The starting design is an antibody Fv against a CoA-binding protein from Aquificota. Every structure and binding outcome here is predicted by a model, and none is measured.

Target sequence: MVSEHLMEIVKKARTIAVVGASPREGRPSLRIYRFLKERGYRVFPVNPNCPSVDGDPTYPSLLAIEEDVDLFRRKDKVLEGAVKKRVKLIWMQEGVVNPQAARLAEEAGIPVVMDRCIYKELMAL

Starting design: VH: QVQLQESGPGLVAPSQSLSITCTVSGFSLTDNNVNWVRQPPGKGLEWLGMIEPDGSSNYNSALKSRLSISKDNSKSQVFLKMNSLHTDDTARYYCARIGNNALAYWGQGTTLTVSS VL: DIVLTQSPASLSASVGETVTITCRASGNIKNRLAWYQQKQGKSPQLLVYYAKFLLDGVPSRFSGSGSGTQYSLKINSLQPDDFGSYYCQHPGVDTWTFGGGTKLEIK

Computed backbone of the complex, before any changes:
């Protein structure tokens, strides 16, 4: 269950970097990517293995994004660059659990949501 | 371990067709693009085209009318076909895979000579 | 389509020198530019991606820089292993383009 305080951070954010968004039609990650764009976020697709997602050119890493990034949503356990980029919140999607990485991020002042679907949590508001 | 290997006919007569196969391992064609690049002797690199995970293709606009890229996901093979060959199509042909938003993985290439 | 113009087309230098190779794009490519090294008889090898990031294992004497339409690859303190051809490349959404190349030869 995501705290009301953490959900307020998510709601106020303007920018989100999304790791692992798929360019393939029918994949849940592409539906979530489009949902975040429809919700009004400026969404940065991070995927080193493809040139674009939903018509948007990809970034090879979080650190390649020059703009400020409020939310960092990821499908894997890697936190590379999130602390250095100073994101406001890290979202680990459903099935992503890494307590050690979450503790390191929180020690740097960055709250973590773990093992939750951002689509479901935003829809429940 | 990501690997790509090209195989082709080596020598082809003008006006005939080319078919080169790229056999891949260490990754899935349902999740990754594959690109084709050629290099004429003593000259620079020329991008030919790519095939997407969903099977759609993009081509170098100058060569589009003569090129076709297809694949067989179950055999881990990508096929480059070029029609109406000229002697100017003599080159080393490479397949390559995207990593870090660039061509991070290359095959060794295969030489095609177009000559009578 | 984006056109990439590399300069110089060829360059002679000695071991220990510092050289700079440039790549100019016909439009703003927003740092979407890679640099490759190709040694005689070998496949190209990626050095730099997204204008400035070194691939793991590439010596730190290589550096990429630039923005907008102007990009550079700098090689400090040339080593014998650095001689060969260098290419810039733009990985566009639909089409990918290479620069014309720069041949770096030992003086």
């Amino acid at each position: 269950m995501v705290s009301e305080h953490l959900m307020e951070i998510v709601k106020k954010a303007r920018t989100i970097a999304v790791v692992g968004a798929s360019p393939r039609e029918g994949r849940p990650s592409l539906r979530i990517y489009r949902f975040l764009k429809e919700r009004g976020y400026r969404v940065f697709p991070v995927n080193p293995n493809c040139p674009s997602v939903d018509g948007d050119p990809t970034y090879p890493s979080l650190l390649a994004i020059e703009e400020d990034v409020d939310l960092f949503r990821r499908k894997d356990k890697v936190l590379e660059g999130a602390v250095k980029k100073r994101v406001k919140l890290i979202w680990m999607q459903e099935g992503v659990v890494n307590p050690q990485a979450a503790r390191l991020a929180e020690e740097a002042g960055i709250p973590v949501v773990m093992d939750r679907c951002i689509y479901k949590e935003l829809m429940a508001l | 371990q990501v690997q790509l290997q090209e195989s082709g006919p080596g020598l082809v007569a003008p006006s005939q067709s080319l078919s080169i196969t790229c056999t891949v391992s260490g990754f899935s064609l349902t999740d990754n693009n594959v690109n084709w690049v050629r290099q004429p002797p003593g000259k620079g690199l020329e991008w030919l085209g790519m095939i997407e995970p969903d099977g759609s293709s993009n081509y170098n606009s100058a060569l589009k009318s003569r090129l076709s890229i297809s694949k067989d996901n179950s055999k881990s093979q990508v096929f480059l076909k070029m029609n109406s060959l000229h002697t100017d199509d003599t080159a080393r042909y490479y397949c390559a895979r995207i990593g870090n938003n660039a061509l991070a993985y290359w095959g060794q290439g295969t030489t095609l000579t177009v000559s009578s | 389509d984006i056109v990439l113009t590399q300069s110089p087309a060829s360059l002679s230098a000695s071991v220990g020198e510092t050289v700079t190779i440039t790549c100019r794009a016909s439009g703003n490519i927003k740092n979407r530019l890679a640099w490759y090294q190709q040694k005689q008889g070998k496949s190209p090898q990626l050095l730099v991606y997204y204008a400035k990031f070194l691939l793991d294992g590439v010596p730190s004497r290589f550096s990429g820089s630039g923005s907008g339409t102007q990009y550079s690859l700098k090689i400090n303190s040339l080593q014998p292993d650095d001689f060969g051809s260098y290419y810039c490349q733009h990985p566009g959404v639909d089409t990918w383009t290479f620069g014309g190349g720069t041949k770096l030869e030992i003086k």

Numbering runs sequentially along each chain, with HC and LC marking the binder's heavy and light chains. The HC's CDR-H3 grips the target's P48–C50 loop, largely through backbone hydrogen bonds, while CDR-H1 reaches target R24. The LC covers target S52, P57–P60 and A64, and hydrogen-bonds to target E66.

## Trial 1

The predicted affinity of HC D54N/I98M/N100K comes out ahead of the starting design. HC I98 packed only against target N49, whereas the longer, flexible methionine also covers C50 and P51, a plausible source of the gain. HC K100 keeps the backbone bond to target P48, and HC 54 makes no lasting contact either way. Although HC D31 loses its salt bridge to target R24, this variant becomes the baseline.

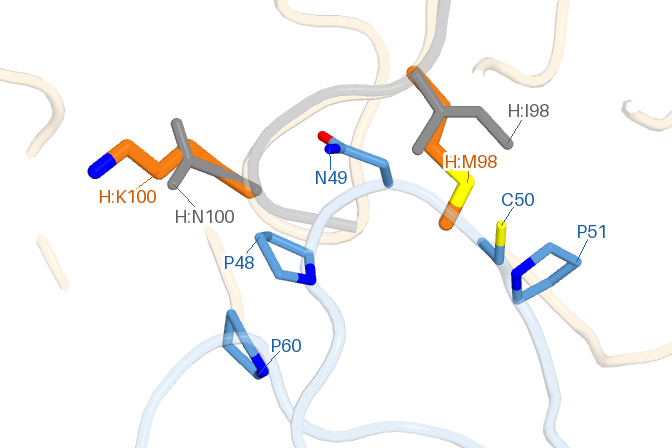
HC I98M/N100K beside target P48–P51, with old side chains gray, new ones orange and target residues blue. Throughout, dashed lines are the polar contacts of just the one model drawn; the text goes by what most predictions agree on, which may be fewer bonds.

## Trial 2

The modelled interaction of LC N31T/Y50F/F53Y/G92R loses strength against the baseline. The shorter LC T31 gives up the hydrogen bond to target E66, and LC R32 loses one to the target P51 backbone, which may explain the drop. LC F50 packs as the tyrosine did, LC Y53 trades packing on target L63 for a bond to its backbone, and LC R92 only grazes target P51.

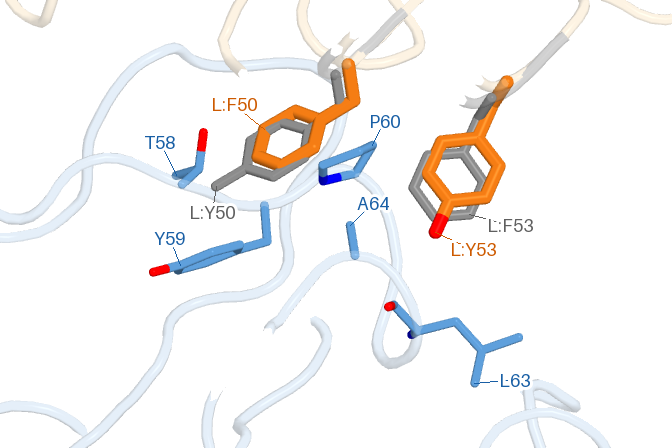
LC Y50F/F53Y with target Y59, P60, L63 and A64.

## Trial 3

With HC K100D and LC Y49H/F53L, the binder is expected to bind far less avidly. LC F53 lay against target L63 and A64, but leucine hardly reaches A64, suggesting that this helical patch prefers a broad ring. LC H49 still meets target P60. HC D100 keeps its backbone bond, though the charge reversal could also matter.

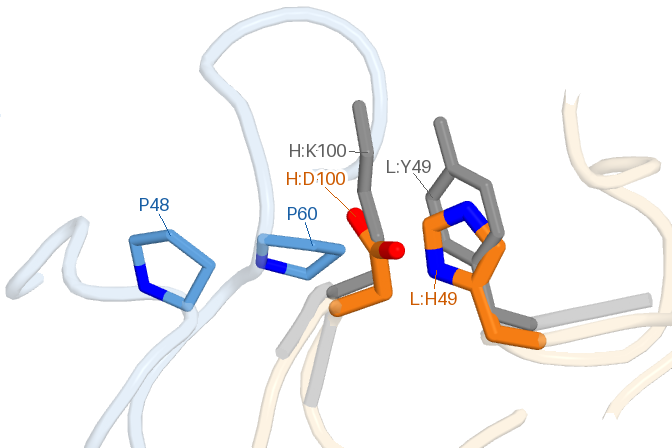
HC K100D and LC Y49H with target P48 and P60.

## Trial 4

For predicted binding, HC T30S/P53T/N101L with LC W96Y is about neutral, so the baseline stays. HC L101 swaps a hydrogen bond to target T58 for packing on P48, T58 and Y59, keeping its backbone bond to P48. HC T53 loses proline's contact with target C50, while HC S30 and LC Y96 behave like their predecessors. Gains and losses may cancel.

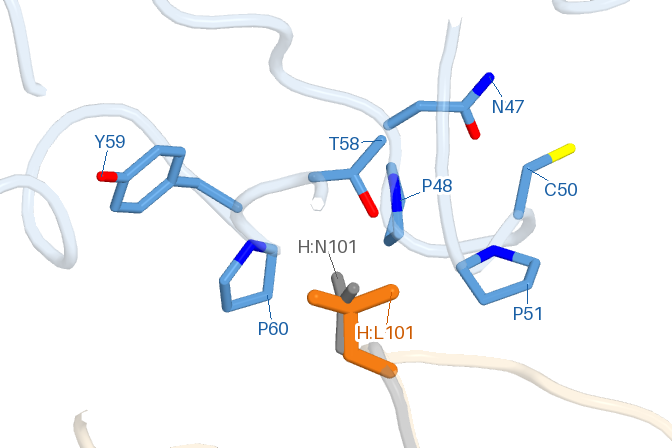
HC N101L with target P48 and T58–P60.

## Trial 5

With HC P53D and LC Y49R/Y50I/F53M applied, predicted binding is greatly reduced. The model finds no reliable pose, so the new contacts are unknown. Three LC rings that covered target Y59, P60, L63 and A64 disappear together, plausibly dismantling that surface, and so does the HC proline against target C50.

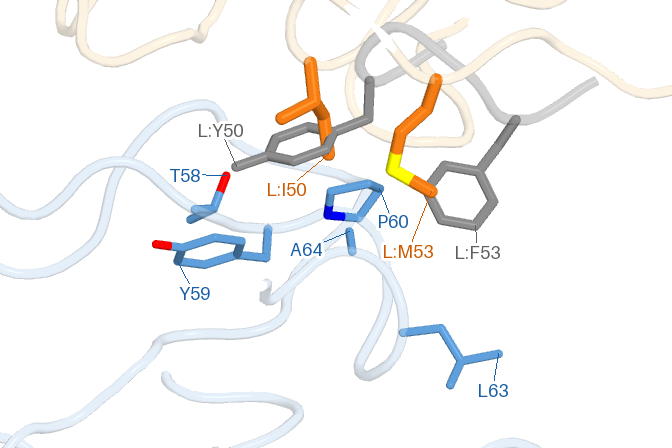
LC Y50I/F53M with target Y59, P60, L63 and A64.

## Trial 6

The computed affinity of HC P53D/N101L with LC Y49W comes out far behind the baseline. HC N101L was tolerated in trial 4, so suspicion falls on the other changes. HC D53 leaves target C50, as threonine did, but adds a charge that finds no salt bridge. LC W49 still packs on target P60, so the contacts do not single out a cause.

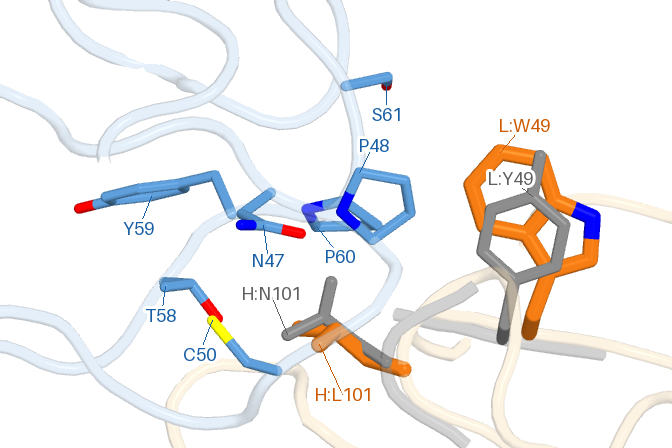
HC N101L and LC Y49W with target P48, Y59 and P60.

## Trial 7

The interaction made by HC N32T/M50L/R97K with LC Y49N is predicted to lose much of the baseline's strength. HC T32 gains a bond to the target N49 backbone, but HC K97 loses arginine's bond to N49. HC L50 lets go of target P51, and LC N49 only brushes target P60. These losses together probably outweigh the new bond.

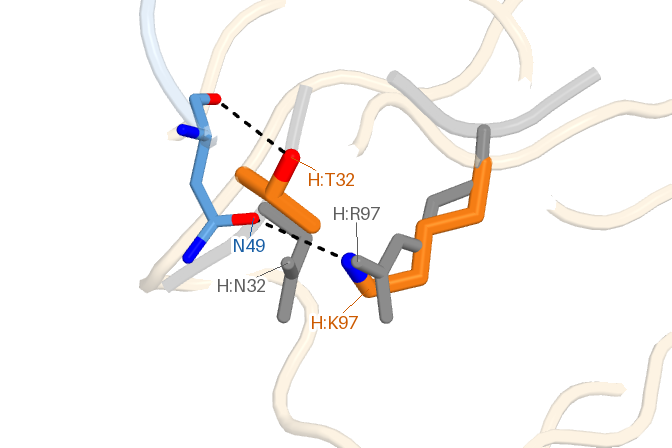
HC N32T/R97K around target N49.

## Trial 8

With HC N32Y/E52D/N101G/A104D, the model suggests the binder may well bind more avidly, and this becomes the baseline. HC Y32 packs on target N49, which asparagine scarcely reached, and HC N33 now bonds to that residue's backbone and packs on target P51. HC G101 sheds its contacts with target T58 and P60 but retains the P48 backbone bond. The new aspartates make little or no contact, and HC R97 loses its bond to target N49. Closer seating of CDR-H1 may account for the gain.

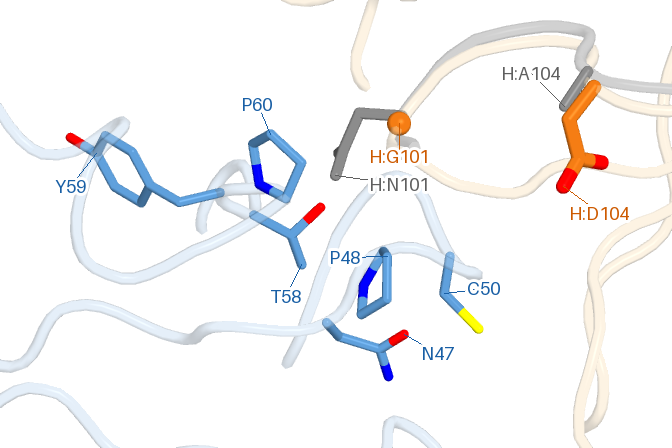
HC N101G/A104D near target P48 and T58–P60.

## Trial 9

As far as modelled binding goes, LC Y49P/Y50F/F53W/V93I is roughly neutral and is not kept. LC P49 loses target P60 and LC F50 loses target Y59, but the larger LC W53 adds target S61 to L63 and A64, perhaps compensating. LC I93 covers target S52 and P57 just as valine did.

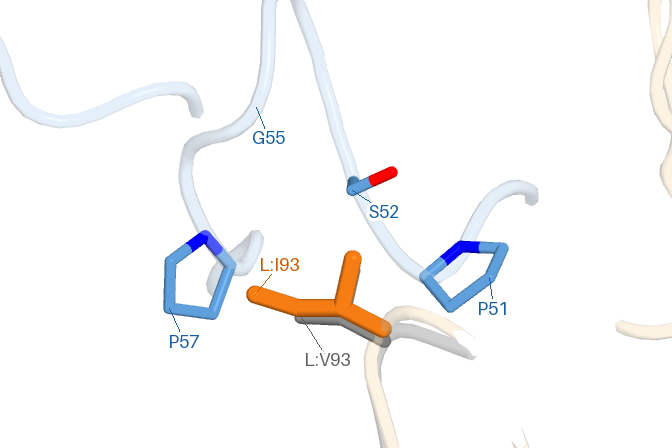
LC V93I with target S52 and P57.

## Trial 10

With HC N54Y/K100S/G101D and LC K52R applied, computed binding falls sharply, and no dependable pose emerges. HC 100 and 101 held the target P48 backbone, where a carboxylate may be unwelcome. A bulky tyrosine at HC 54 could also crowd target P23 and R24. LC K52 had no stable contact to lose.

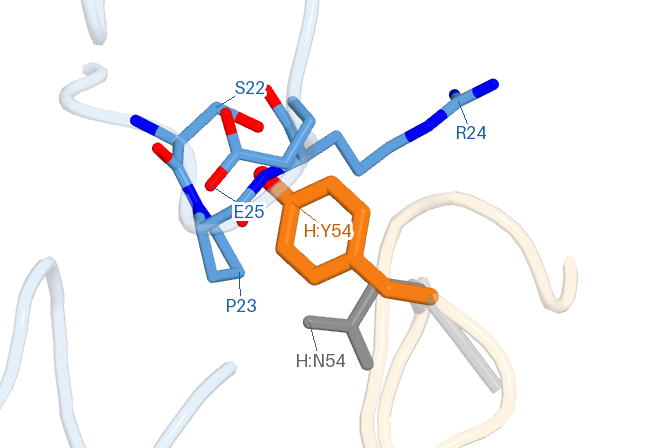
HC N54Y near target P23 and R24, with the variant laid onto the baseline's pose.

## Trial 11

The predicted affinity of HC T30D/S57A with LC N31K/P91I comes out ahead, making it the baseline. HC D30 adds a salt bridge to its packing on target R24, and LC K31 replaces a hydrogen bond to target E66 with packing and a salt bridge. Nearby, HC D31 pairs with target R27, and HC N54 bonds to the target P23 and E25 backbones. HC A57 and LC I91 contribute little direct contact, so matched charges at both ends of the site are the likely explanation.

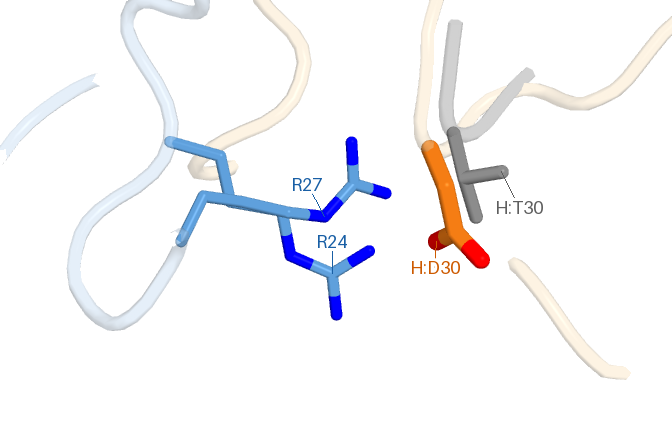
HC T30D with target R24 and R27.

## Trial 12

The modelled interaction of HC G99E with LC R32Y/Y49W/V93W is far weaker than the baseline's, and its pose is uncertain. LC R32 had packed on target P57 and bonded to the T58 backbone, a bond tyrosine may be unable to reproduce. Added bulk beside target P48, S52 and P60 could also obstruct docking.

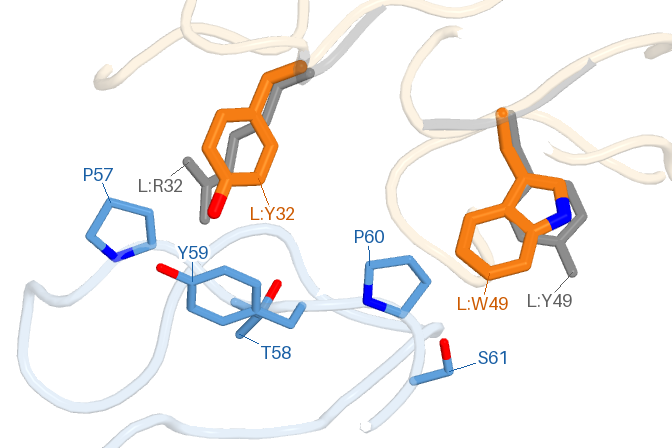
LC R32Y/Y49W near target P57–P60, with the variant laid onto the baseline's pose.

## Trial 13

With HC D30S/Y32D and LC F53Y, the binder is expected to bind much as before, and the baseline stays. HC S30 replaces the target R24 salt bridge with a hydrogen bond, and HC D32 still packs on target N49. LC Y53 bonds to the target L63 backbone, and HC M98 gains a backbone bond with target N49. Either these offset the losses, or the bridge and the HC 32 ring are dispensable.

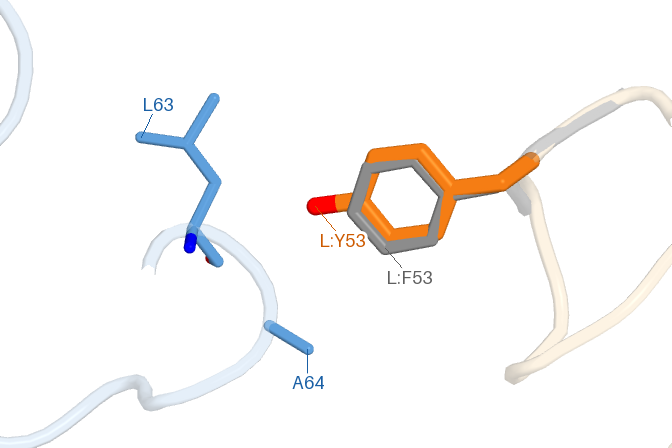
LC F53Y with target L63 and A64.

## Trial 14

For predicted binding, LC K31H/R32L/Y49I/Y50I is strongly detrimental. LC H31 offers target E66 only a hydrogen bond, and LC L32 loses both target P57 and T58, lacking arginine's reach and polar tip. The isoleucines still meet target P60, but LC I50 loses target Y59 and LC F53 slips off target A64. The damage is probably cumulative.

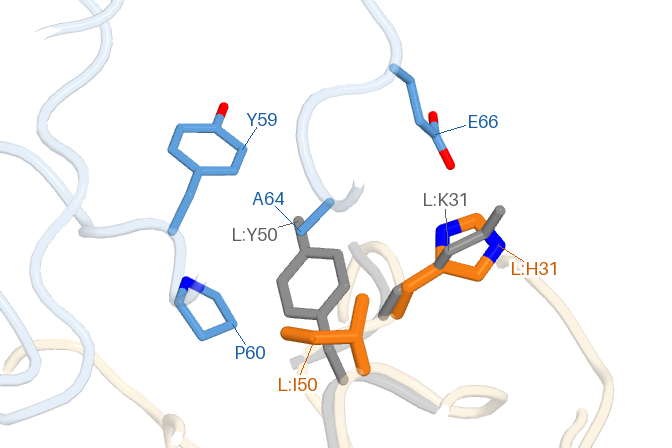
LC K31H/Y50I with target Y59, P60, A64 and E66.

## Trial 15

With HC G99T and LC Y49F/F53Y/G92S applied, binding is predicted to be reduced. LC F49 retains target P60, but LC Y53 now only skims target L63 and A64. The former glycines gain no contacts, and their side chains might strain the loops, though the contacts leave this open.

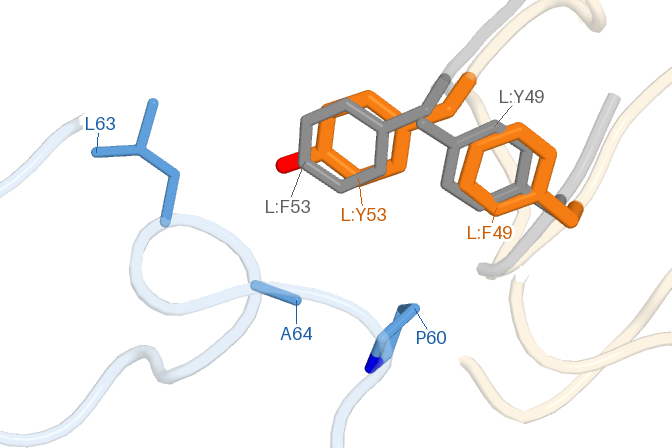
LC Y49F/F53Y with target P60, L63 and A64.

## What the target wants

The best design is the trial 11 variant, combining the changes of trials 1, 8 and 11. It has a confidently modelled interface and is predicted to bind far better than the start.

Final design: VH: QVQLQESGPGLVAPSQSLSITCTVSGFSLDDYNVNWVRQPPGKGLEWLGMIDPNGSANYNSALKSRLSISKDNSKSQVFLKMNSLHTDDTARYYCARMGKGALDYWGQGTTLTVSS VL: DIVLTQSPASLSASVGETVTITCRASGNIKKRLAWYQQKQGKSPQLLVYYAKFLLDGVPSRFSGSGSGTQYSLKINSLQPDDFGSYYCQHIGVDTWTFGGGTKLEIK

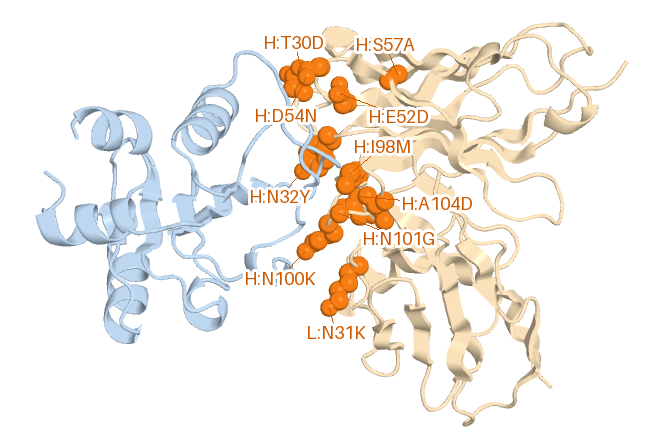
The final complex, with the target pale blue, the binder pale orange and side chains that differ from the start as orange spheres.

Changes came in groups, so preferences at single positions are inferences. The predictions favor backbone bonds from HC 100 and 101 to target P48 and from HC 33 to target N49, with nonpolar packing from HC M50, P53 and M98 around target C50 and P51. They favor aromatic rings at LC 50 and 53 over the target's Y59–A64 patch, arginine at LC 32 for target P57 and T58, and valine or isoleucine at LC 93. At the edges, they favor lysine at LC 31 for target E66 and aspartates at HC 30 and 31 for target R24 and R27, although serine is tolerated at HC 30.

The choices to avoid, seen only in variants predicted to be weaker, are aspartate at HC 53, 100 or 101, tryptophan at LC 49, aliphatic residues at LC 50 or 53, and replacement of LC R32, HC G99 or LC G92.